# Designing a nanobody against a Brucella putative hemocin immunity protein

Target, the putative hemocin immunity protein from Brucella: MEANGKIGPHQGIELKLMLEGKKPLAKFAADNGITAEQLGDADFAPYVKSGRIKQFTVQKFDGFVEWRIYCLPGEEWRAKLCVLMLEKGDDPYFRNLFDENDLHRIDGALLGYEKSDVEFFIETITKRRMQLTGQSI

Starting nanobody, numbered sequentially along the chain: QVQLVESGGGLVQPGGSLRLSCAASGSIDTLSTMGWYRQAPGEQRESVASMYSNGQPRYADSVKGRFTISRDNAKNTVALQMNSLKPEDTAVYYCHASDIGGYTYFMYWGQGTQVTVSS

A model of the two together, with the target as the first chain:
Amino acid sequence: MEANGKIGPHQGIELKLMLEGKKPLAKFAADNGITAEQLGDADFAPYVKSGRIKQFTVQKFDGFVEWRIYCLPGEEWRAKLCVLMLEKGDDPYFRNLFDENDLHRIDGALLGYEKSDVEFFIETITKRRMQLTGQSI
Amino acid sequence: QVQLVESGGGLVQPGGSLRLSCAASGSIDTLSTMGWYRQAPGEQRESVASMYSNGQPRYADSVKGRFTISRDNAKNTVALQMNSLKPEDTAVYYCHASDIGGYTYFMYWGQGTQVTVSS
């Protein structure tokens, strides 16, 4: 899949873009037991130790899932908002206030995606849902 | 709602092979992980193999070199090729998938399929 027009156009180049100052935040979700090398965020560790990148962590389901959120210094507000949204993401009251596409738009902005890439992503997953659920377009 | 449907379990002699398959259906945005866990009688459920959507596999040490996981992201299917089977591999094998829909994380499990390795 081409980088442009695909879901997650920063996938695989998050650290590079962040060190270049072109991406303010990245996040990775690990199931219980996957290594950082397999997930793809192992190379962040030296920069977290040096303070060039800040790390936040959210665990859910008794530690079965761990989100690791990396941000540039000065962008911690983005990471804190991600943490809040992850902690509230399965709360029915929160989800009644913010539908899935609202969250995708916020997420895209926090991760430094262009609005057109976010809207392409939303359009793509919406078509996929309709095809898989059998709903007419 | 995602449903996982497993197939391919059965009875096999030691040294034999089986191929498990699992298909996800329903309302699926993005599945980050698909894979297998197993549970022998009286034991805790343990991870066997998993694959992220980026194509990176993970294997339990006990199955490395004998089992191969493969994934078709377009069809949301995952397969486990199990070679050189041992009696210790006897267990119920469960398909597992996770879905990261924005800031929501869902875990899905199949009903399980029995694998029995016995002479």
């Amino acid at each position: 899949m081409e980088a442009n027009g695909k879901i997650g156009p920063h996938q695989g180049i998050e650290l590079k873009l962040m060190l270049e100052g072109k991406k303010p935040l990245a996040k990775f979700a690990a199931d219980n037991g996957i290594t950082a090398e397999q997930l793809g965020d192992a190379d962040f560790a030296p920069y977290v130790k040096s303070g060039r990148i800040k790390q936040f962590t959210v665990q859910k389901f008794d530690g079965f899932v761990e989100w690791r959120i990396y941000c540039l210094p000065g962008e911690e507000w983005r990471a804190k908002l991600c943490v809040l949204m992850l902690e509230k993401g399965d709360d029915p009251y929160f989800r009644n206030l913010f539908d899935e596409n609202d969250l995708h738009r916020i997420d895209g902005a926090l991760l430094g995606y262009e609005k057109s890439d976010v809207e392409f992503f939303i359009e793509t997953i919406t078509k996929r849902r309709m095809q898989l659920t059998g709903q007419s377009i | 709602q995602v449903q996982l449907v497993e197939s391919g379990g059965g009875l096999v002699q030691p040294g034999g092979s089986l191929r498990l398959s699992c298909a996800a259906s329903g309302s699926i945005d993005t599945l980050s992980t698909m894979g297998w866990y197993r549970q022998a009688p009286g034991e805790q459920r343990e991870s066997v193999a998993s694959m992220y959507s980026n194509g990176q596999p993970r294997y339990a040490d006990s199955v490395k070199g004998r089992f191969t996981i493969s994934r078709d992201n377009a069809k949301n299917t995952v397969a486990l090729q199990m070679n050189s089977l041992k009696p210790e591999d006897t267990a119920v094998y469960y398909c597992h998938a996770s879905d990261i829909g924005g800031y929501t994380y869902f875990m899905y499990w199949g009903q399980g399929t029995q694998v029995t390795v016995s002479s």

All structures and binding effects here are predicted by computation, not measured.

## 1. R58P+Y103Q

Binder Arg58, in CDR2, lies against target Gly33 and hydrogen-bonds to its backbone. Tyr103, in CDR3, contacts target Cys82, Met85 and Leu86 and hydrogen-bonds to Asp107.

Predicted affinity falls, and the starting design remains the reference. The variant cannot be placed reliably on the target, so its contacts are unknown and either substitution could be responsible.

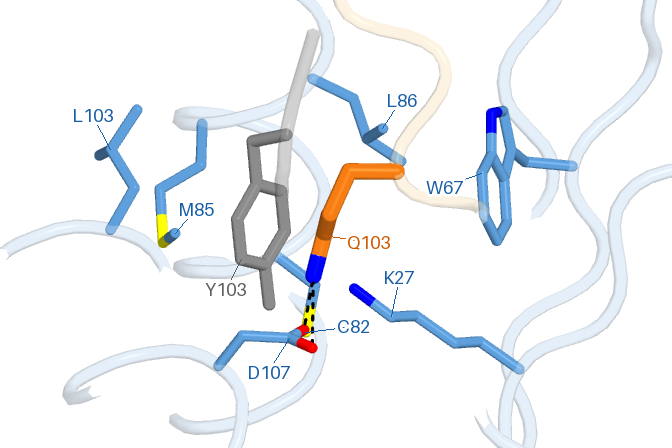
Y103Q near target Met85, Leu86 and Asp107, with the old side chain gray, the new one orange and target residues blue. These views use one predicted model apiece and draw its polar contacts as dashes; the description keeps to bonds found in a majority of the models.

## 2. Y103L

This variant changes only binder Tyr103, the partner of target Cys82, Met85, Leu86 and Asp107.

Predicted affinity decreases, again without a dependable binding geometry. Leucine is hydrophobic but probably lacks the reach and polar tip that suit this site.

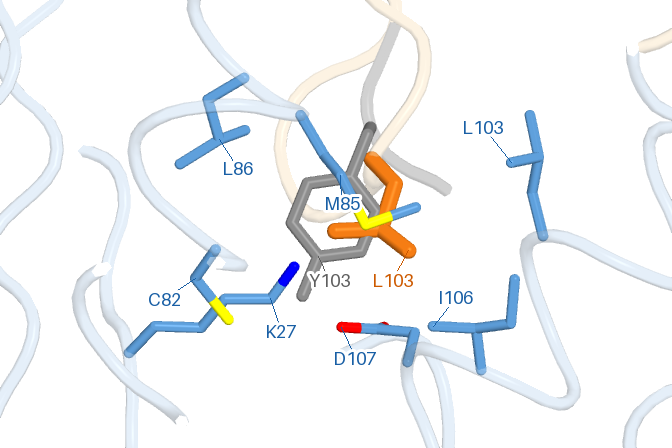
Y103L with target Cys82, Met85, Leu86 and Asp107.

## 3. Q56T+T104R

In CDR2, Gln56 rests on target Gln38. In CDR3, Thr104 hydrogen-bonds to target Arg95 and the Gly89 backbone.

Predicted affinity rises sharply, making this variant the reference. The binder shifts: Thr56 adds a hydrogen bond to the target's Gln38 backbone, and Arg104 lies against target Gly89 and Asp90, despite the like charge of nearby Arg95. Binder Asp29 also gains a salt bridge to target Arg128. Neither substitution can be credited separately.

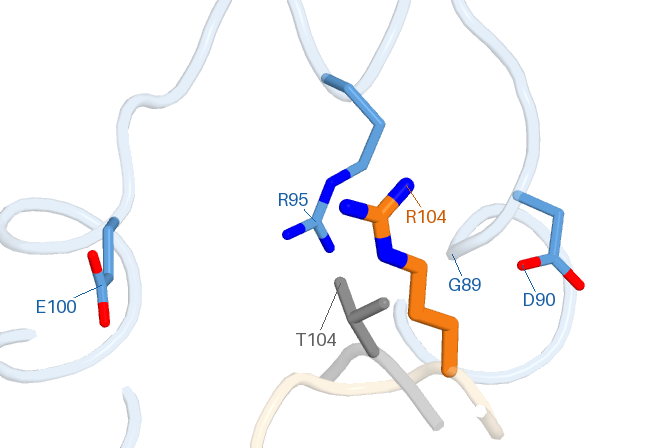
T104R among target Gly89, Asp90 and Arg95.

## 4. T33I

Thr33, in CDR1 of the reference, only grazes target Asp31.

There is a large fall in predicted affinity, and no reliable complex emerges. Contacts cannot explain this, though a bulkier, nonpolar group may fit poorly beside a carboxylate.

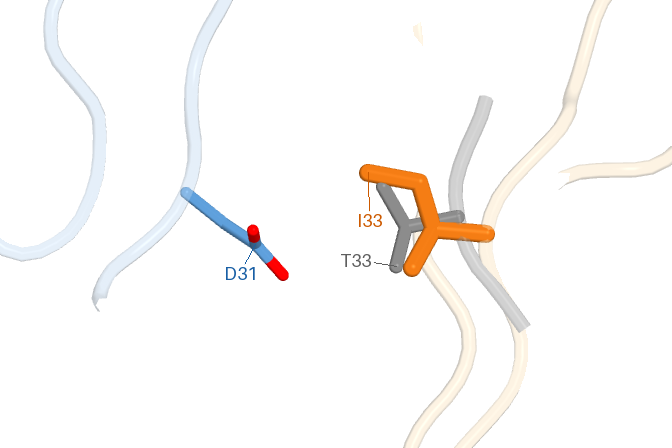
T33I beside target Asp31.

## 5. G101E

Gly101, in CDR3, makes only glancing contact with target Met1.

Predicted affinity increases, and the substitution joins the reference. As the binder repositions, Glu101 leans on target Ile125 and forms salt bridges with Arg128 and Arg129, while binder Asp29 gives up its bridge to Arg128. Pairing with this basic helix plausibly outweighs repulsion from target Glu100.

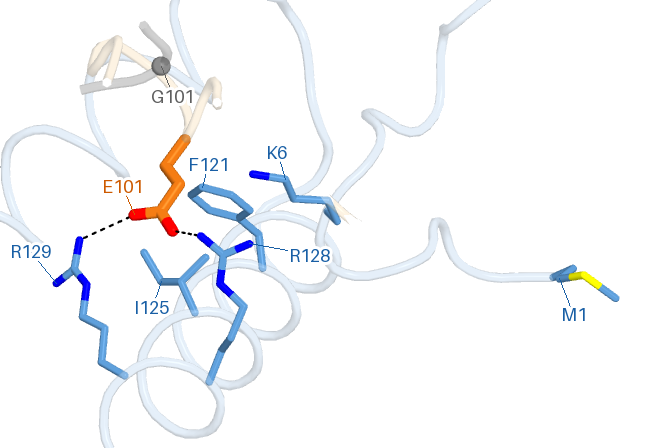
G101E with target Ile125, Arg128 and Arg129.

## 6. S98L

Binder Ser98, in CDR3, sits at the edge of contact with target Asp31.

Predicted affinity falls steeply. Leu98 merely brushes target Asp31 and Val65, while binder Tyr105 loses its hydrogen bond to the former and its packing on the latter. The larger side chain probably disturbs a useful neighbor while adding little itself.

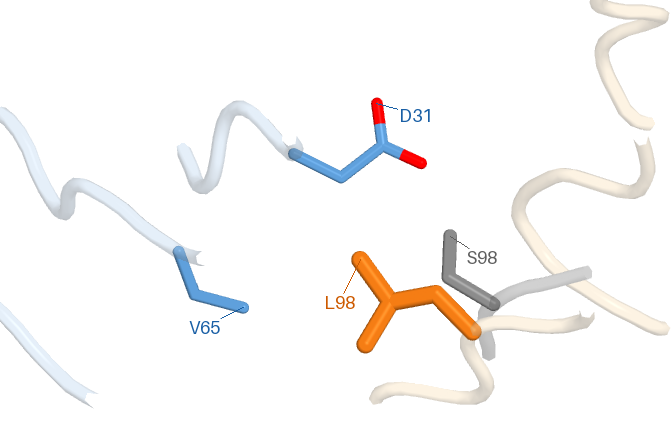
S98L near target Asp31 and Val65.

## 7. Y52F

Tyr52, in CDR2, lies against target Gln38 and Leu39.

Removing its hydroxyl makes predicted affinity rise, so Phe52 is carried forward. The ring now contacts target Ile34 and Gln38, and binder Tyr103 gains a hydrogen bond to the target's Gly89 backbone. The hydroxyl had no steady partner in the previous reference, and a nonpolar ring may sit more comfortably beside Ile34.

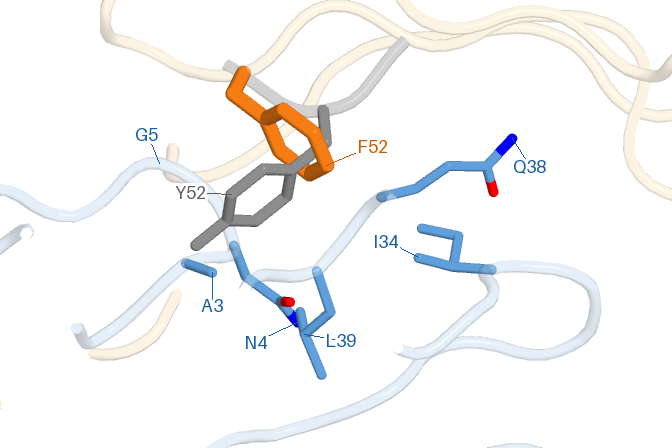
Y52F with target Ile34, Gln38 and Leu39.

## 8. Y103L

In the current reference, binder Tyr103 contacts target Met85, Gly89, Glu100, Leu103, His104 and Asp107, with hydrogen bonds to Arg95 and the Gly89 backbone.

Predicted affinity decreases greatly. Leu103 of the binder reaches only target Met85 and Leu86. The smaller contact surface and missing hydrogen bonds are the likely causes.

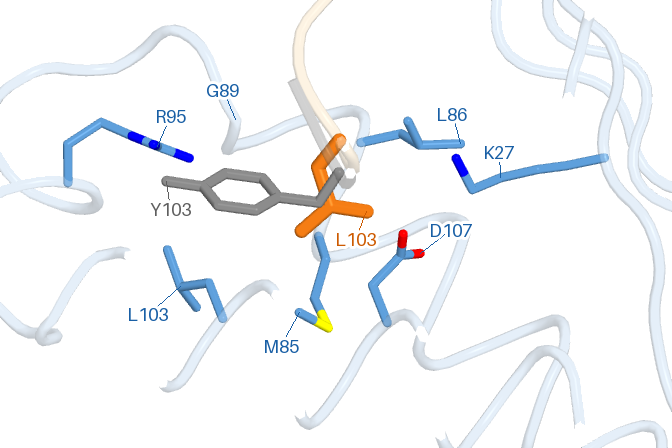
Y103L among target Met85, Leu86, Gly89 and Arg95.

## 9. I100V+Y103F

Ile100, in CDR3, touches target Asn4 and Trp67, and its backbone hydrogen-bonds to Lys6. Binder Tyr103 bonds to target Gly89 and Arg95.

Together, these substitutions make predicted affinity fall. In a shifted complex, Val100 retains only target Trp67. Phe103 contacts target Lys27, Met85, Leu86, Ile106 and Asp107 without hydrogen bonding. Both positions lose polar contacts, so either may contribute.

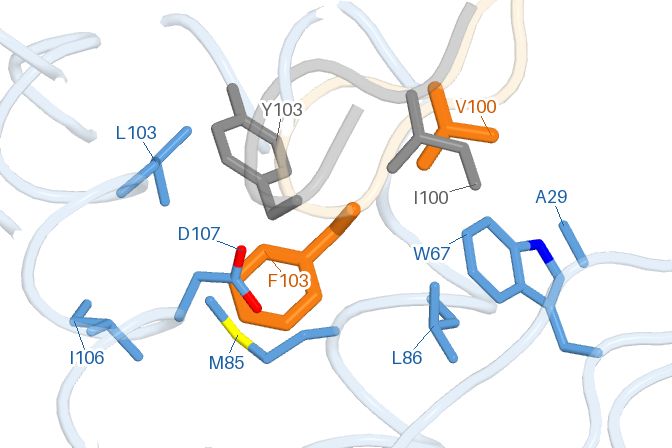
I100V+Y103F with target Trp67, Met85, Leu86 and Asp107.

## 10. Y103F

Here the only change is removal of the hydroxyl from binder Tyr103, the partner of target Gly89 and Arg95.

The decrease in predicted affinity is large. Phe103 settles against target Met85, Leu86, Ile106 and Asp107 without hydrogen bonds, and binder Arg104 loses a salt bridge to target Asp90. An aromatic ring alone seems insufficient. The contacts do not explain why the loss is milder when I100V is included.

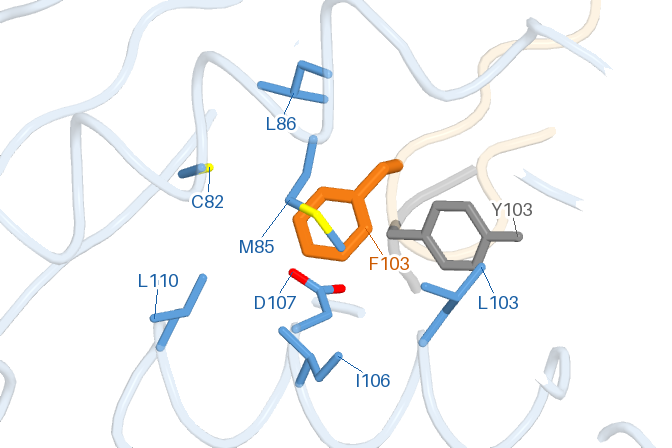
Y103F against target Met85, Leu86, Ile106 and Asp107.

## 11. Y103E

A negative charge replaces binder Tyr103, whose ring contacts target Met85, Leu103 and the acidic Glu100 and Asp107.

Predicted affinity falls a long way. The binder moves, and Glu103 ends up elsewhere, pairing with target Lys23 and hydrogen-bonding to Tyr113, close to the like-charged Glu14. The original hydrophobic and acidic site probably disfavors a carboxylate.

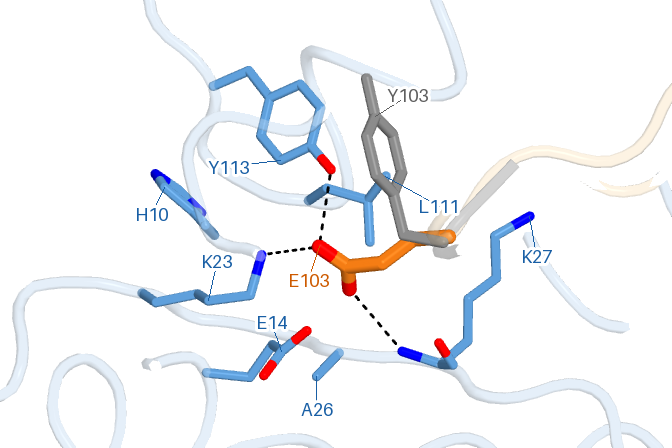
Y103E near target Glu14, Lys23 and Tyr113, with the old binder overlaid on the new pose.

## 12. Y103L+Y105T

Binder Tyr103 occupies the site around target Met85 and Gly89. Tyr105, also in CDR3, hydrogen-bonds to target Asp31 and contacts Phe61, Val65 and Trp67.

Predicted affinity decreases sharply. The binder shifts, and its Leu103 makes no hydrogen bonds. Thr105 keeps target Phe61 and Val65 but trades the Asp31 bond for one to Trp67. Since Y103L alone causes a large predicted loss, the effect of Y105T is unclear.

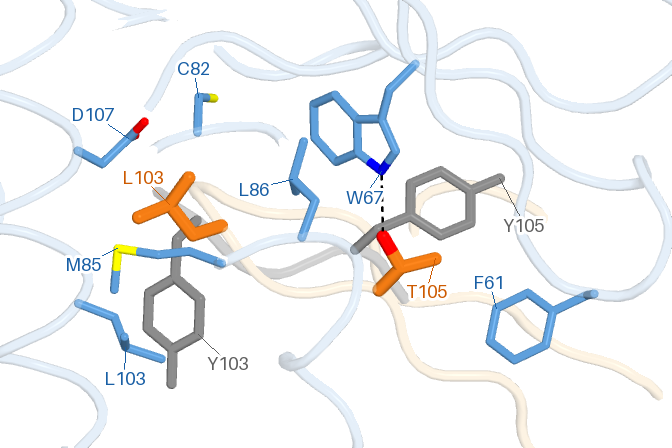
Y103L+Y105T with target Phe61, Trp67, Met85 and Leu86.

## 13. L31V+Y105H

Leu31, in CDR1, has no lasting target contact. Binder Tyr105 spans target Asp31, Phe61, Val65 and Trp67.

For this pair, predicted affinity falls. Val31 also stays clear of the target. His105 touches target Phe61 and hydrogen-bonds to Trp67, but loses Asp31 and Val65. Its shorter reach is the more evident explanation, although L31V could alter the shape of CDR1.

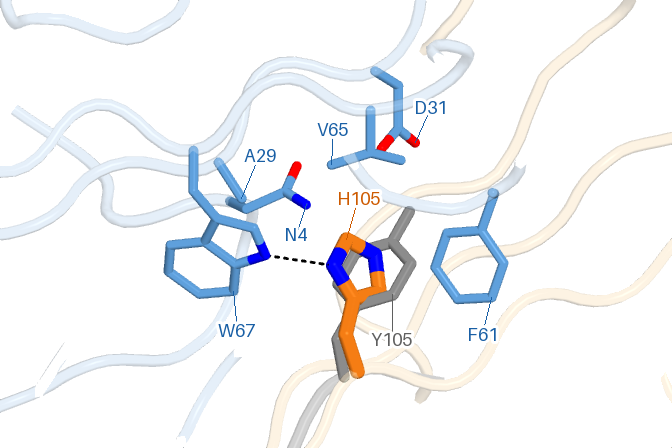
Y105H among target Asp31, Phe61, Val65 and Trp67.

## 14. P57T

Pro57, in CDR2, makes no persistent contact with the target in the reference.

Predicted affinity increases, and this variant becomes the reference. The Thr57 backbone hydrogen-bonds to target Gln38. The binder also shifts, bringing its Thr33 and Ser50 to target Asn32. Releasing proline's backbone constraint may let CDR2 settle better.

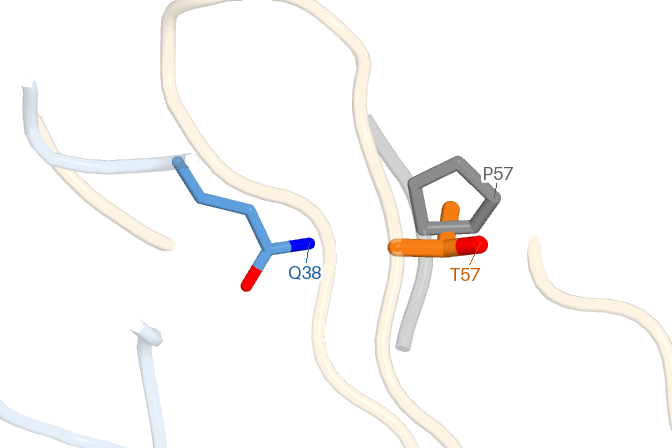
P57T beside target Gln38, with the old binder overlaid on the new pose.

## 15. S50Q+Y105N

Ser50, in CDR2, hydrogen-bonds to the backbone of target Asn32. Binder Tyr105 bonds to target Asp31 and rests on Phe61 and Val65.

A steep fall in predicted affinity follows. Gln50 only skims target Asp31 and Ile34, while Asn105 contacts Lys60 and Phe61 and bonds to Trp67. In the shifted complex, binder Thr33, Tyr37 and Phe52 all lose target Asn32. Either substitution could drive this disruption.

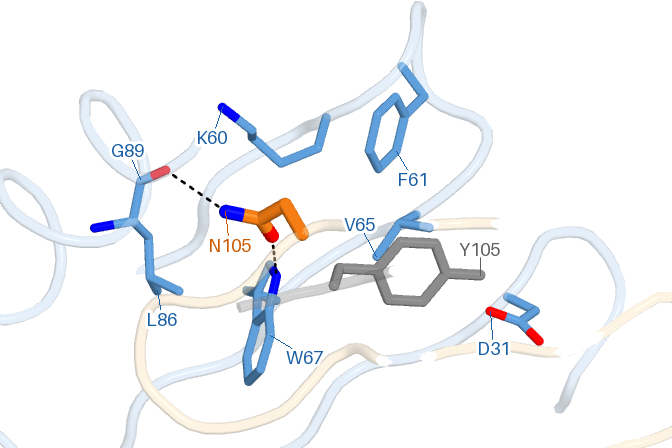
Y105N with target Asp31, Lys60, Phe61 and Trp67.

## What the predictions favor

The best design carries Y52F+Q56T+P57T+G101E+T104R. Its modelled interface is confident, and its predicted affinity is far above that of the start.

Final sequence: QVQLVESGGGLVQPGGSLRLSCAASGSIDTLSTMGWYRQAPGEQRESVASMFSNGTTRYADSVKGRFTISRDNAKNTVALQMNSLKPEDTAVYYCHASDIEGYRYFMYWGQGTQVTVSS

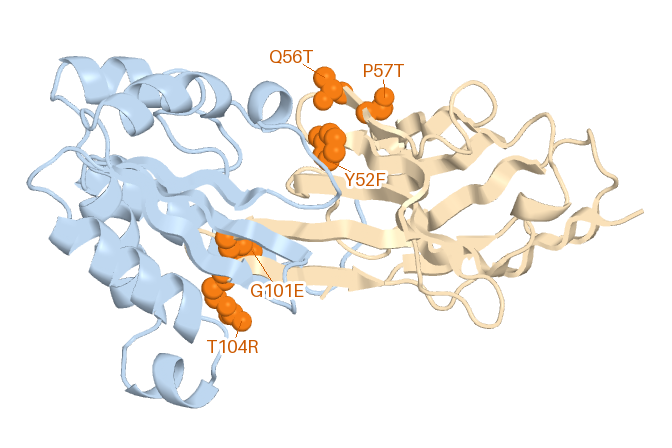
The final complex, with the target pale blue, the binder pale orange and the changed side chains as orange spheres.

CDR3 carries much of the interface. The predictions favor tyrosine at binder position 103, against target Met85, Gly89, Leu103, His104 and Asp107. Both ring and hydroxyl appear to matter, although its hydrogen bonds do not persist in the final model. Tyrosine also seems suited to 105, linking target Asp31 with Phe61 and Val65, though it was never replaced alone. Glutamate is favored at 101, facing the target's basic helix at Ile125. Arginine at 104 pairs with target Asp90, but its benefit is inseparable from Q56T.

In CDR2, the predictions favor a nonpolar ring at 52 beside target Ile34, and threonines at 56 and 57 along Gln38. Small polar residues at binder positions 33, 50 and 98 suit target Asp31 and Asn32. The changes to avoid are added bulk at those positions, especially the hydrophobic bulk tested alone at 33 and 98, and smaller, hydroxyl-free or acidic replacements for binder Tyr103.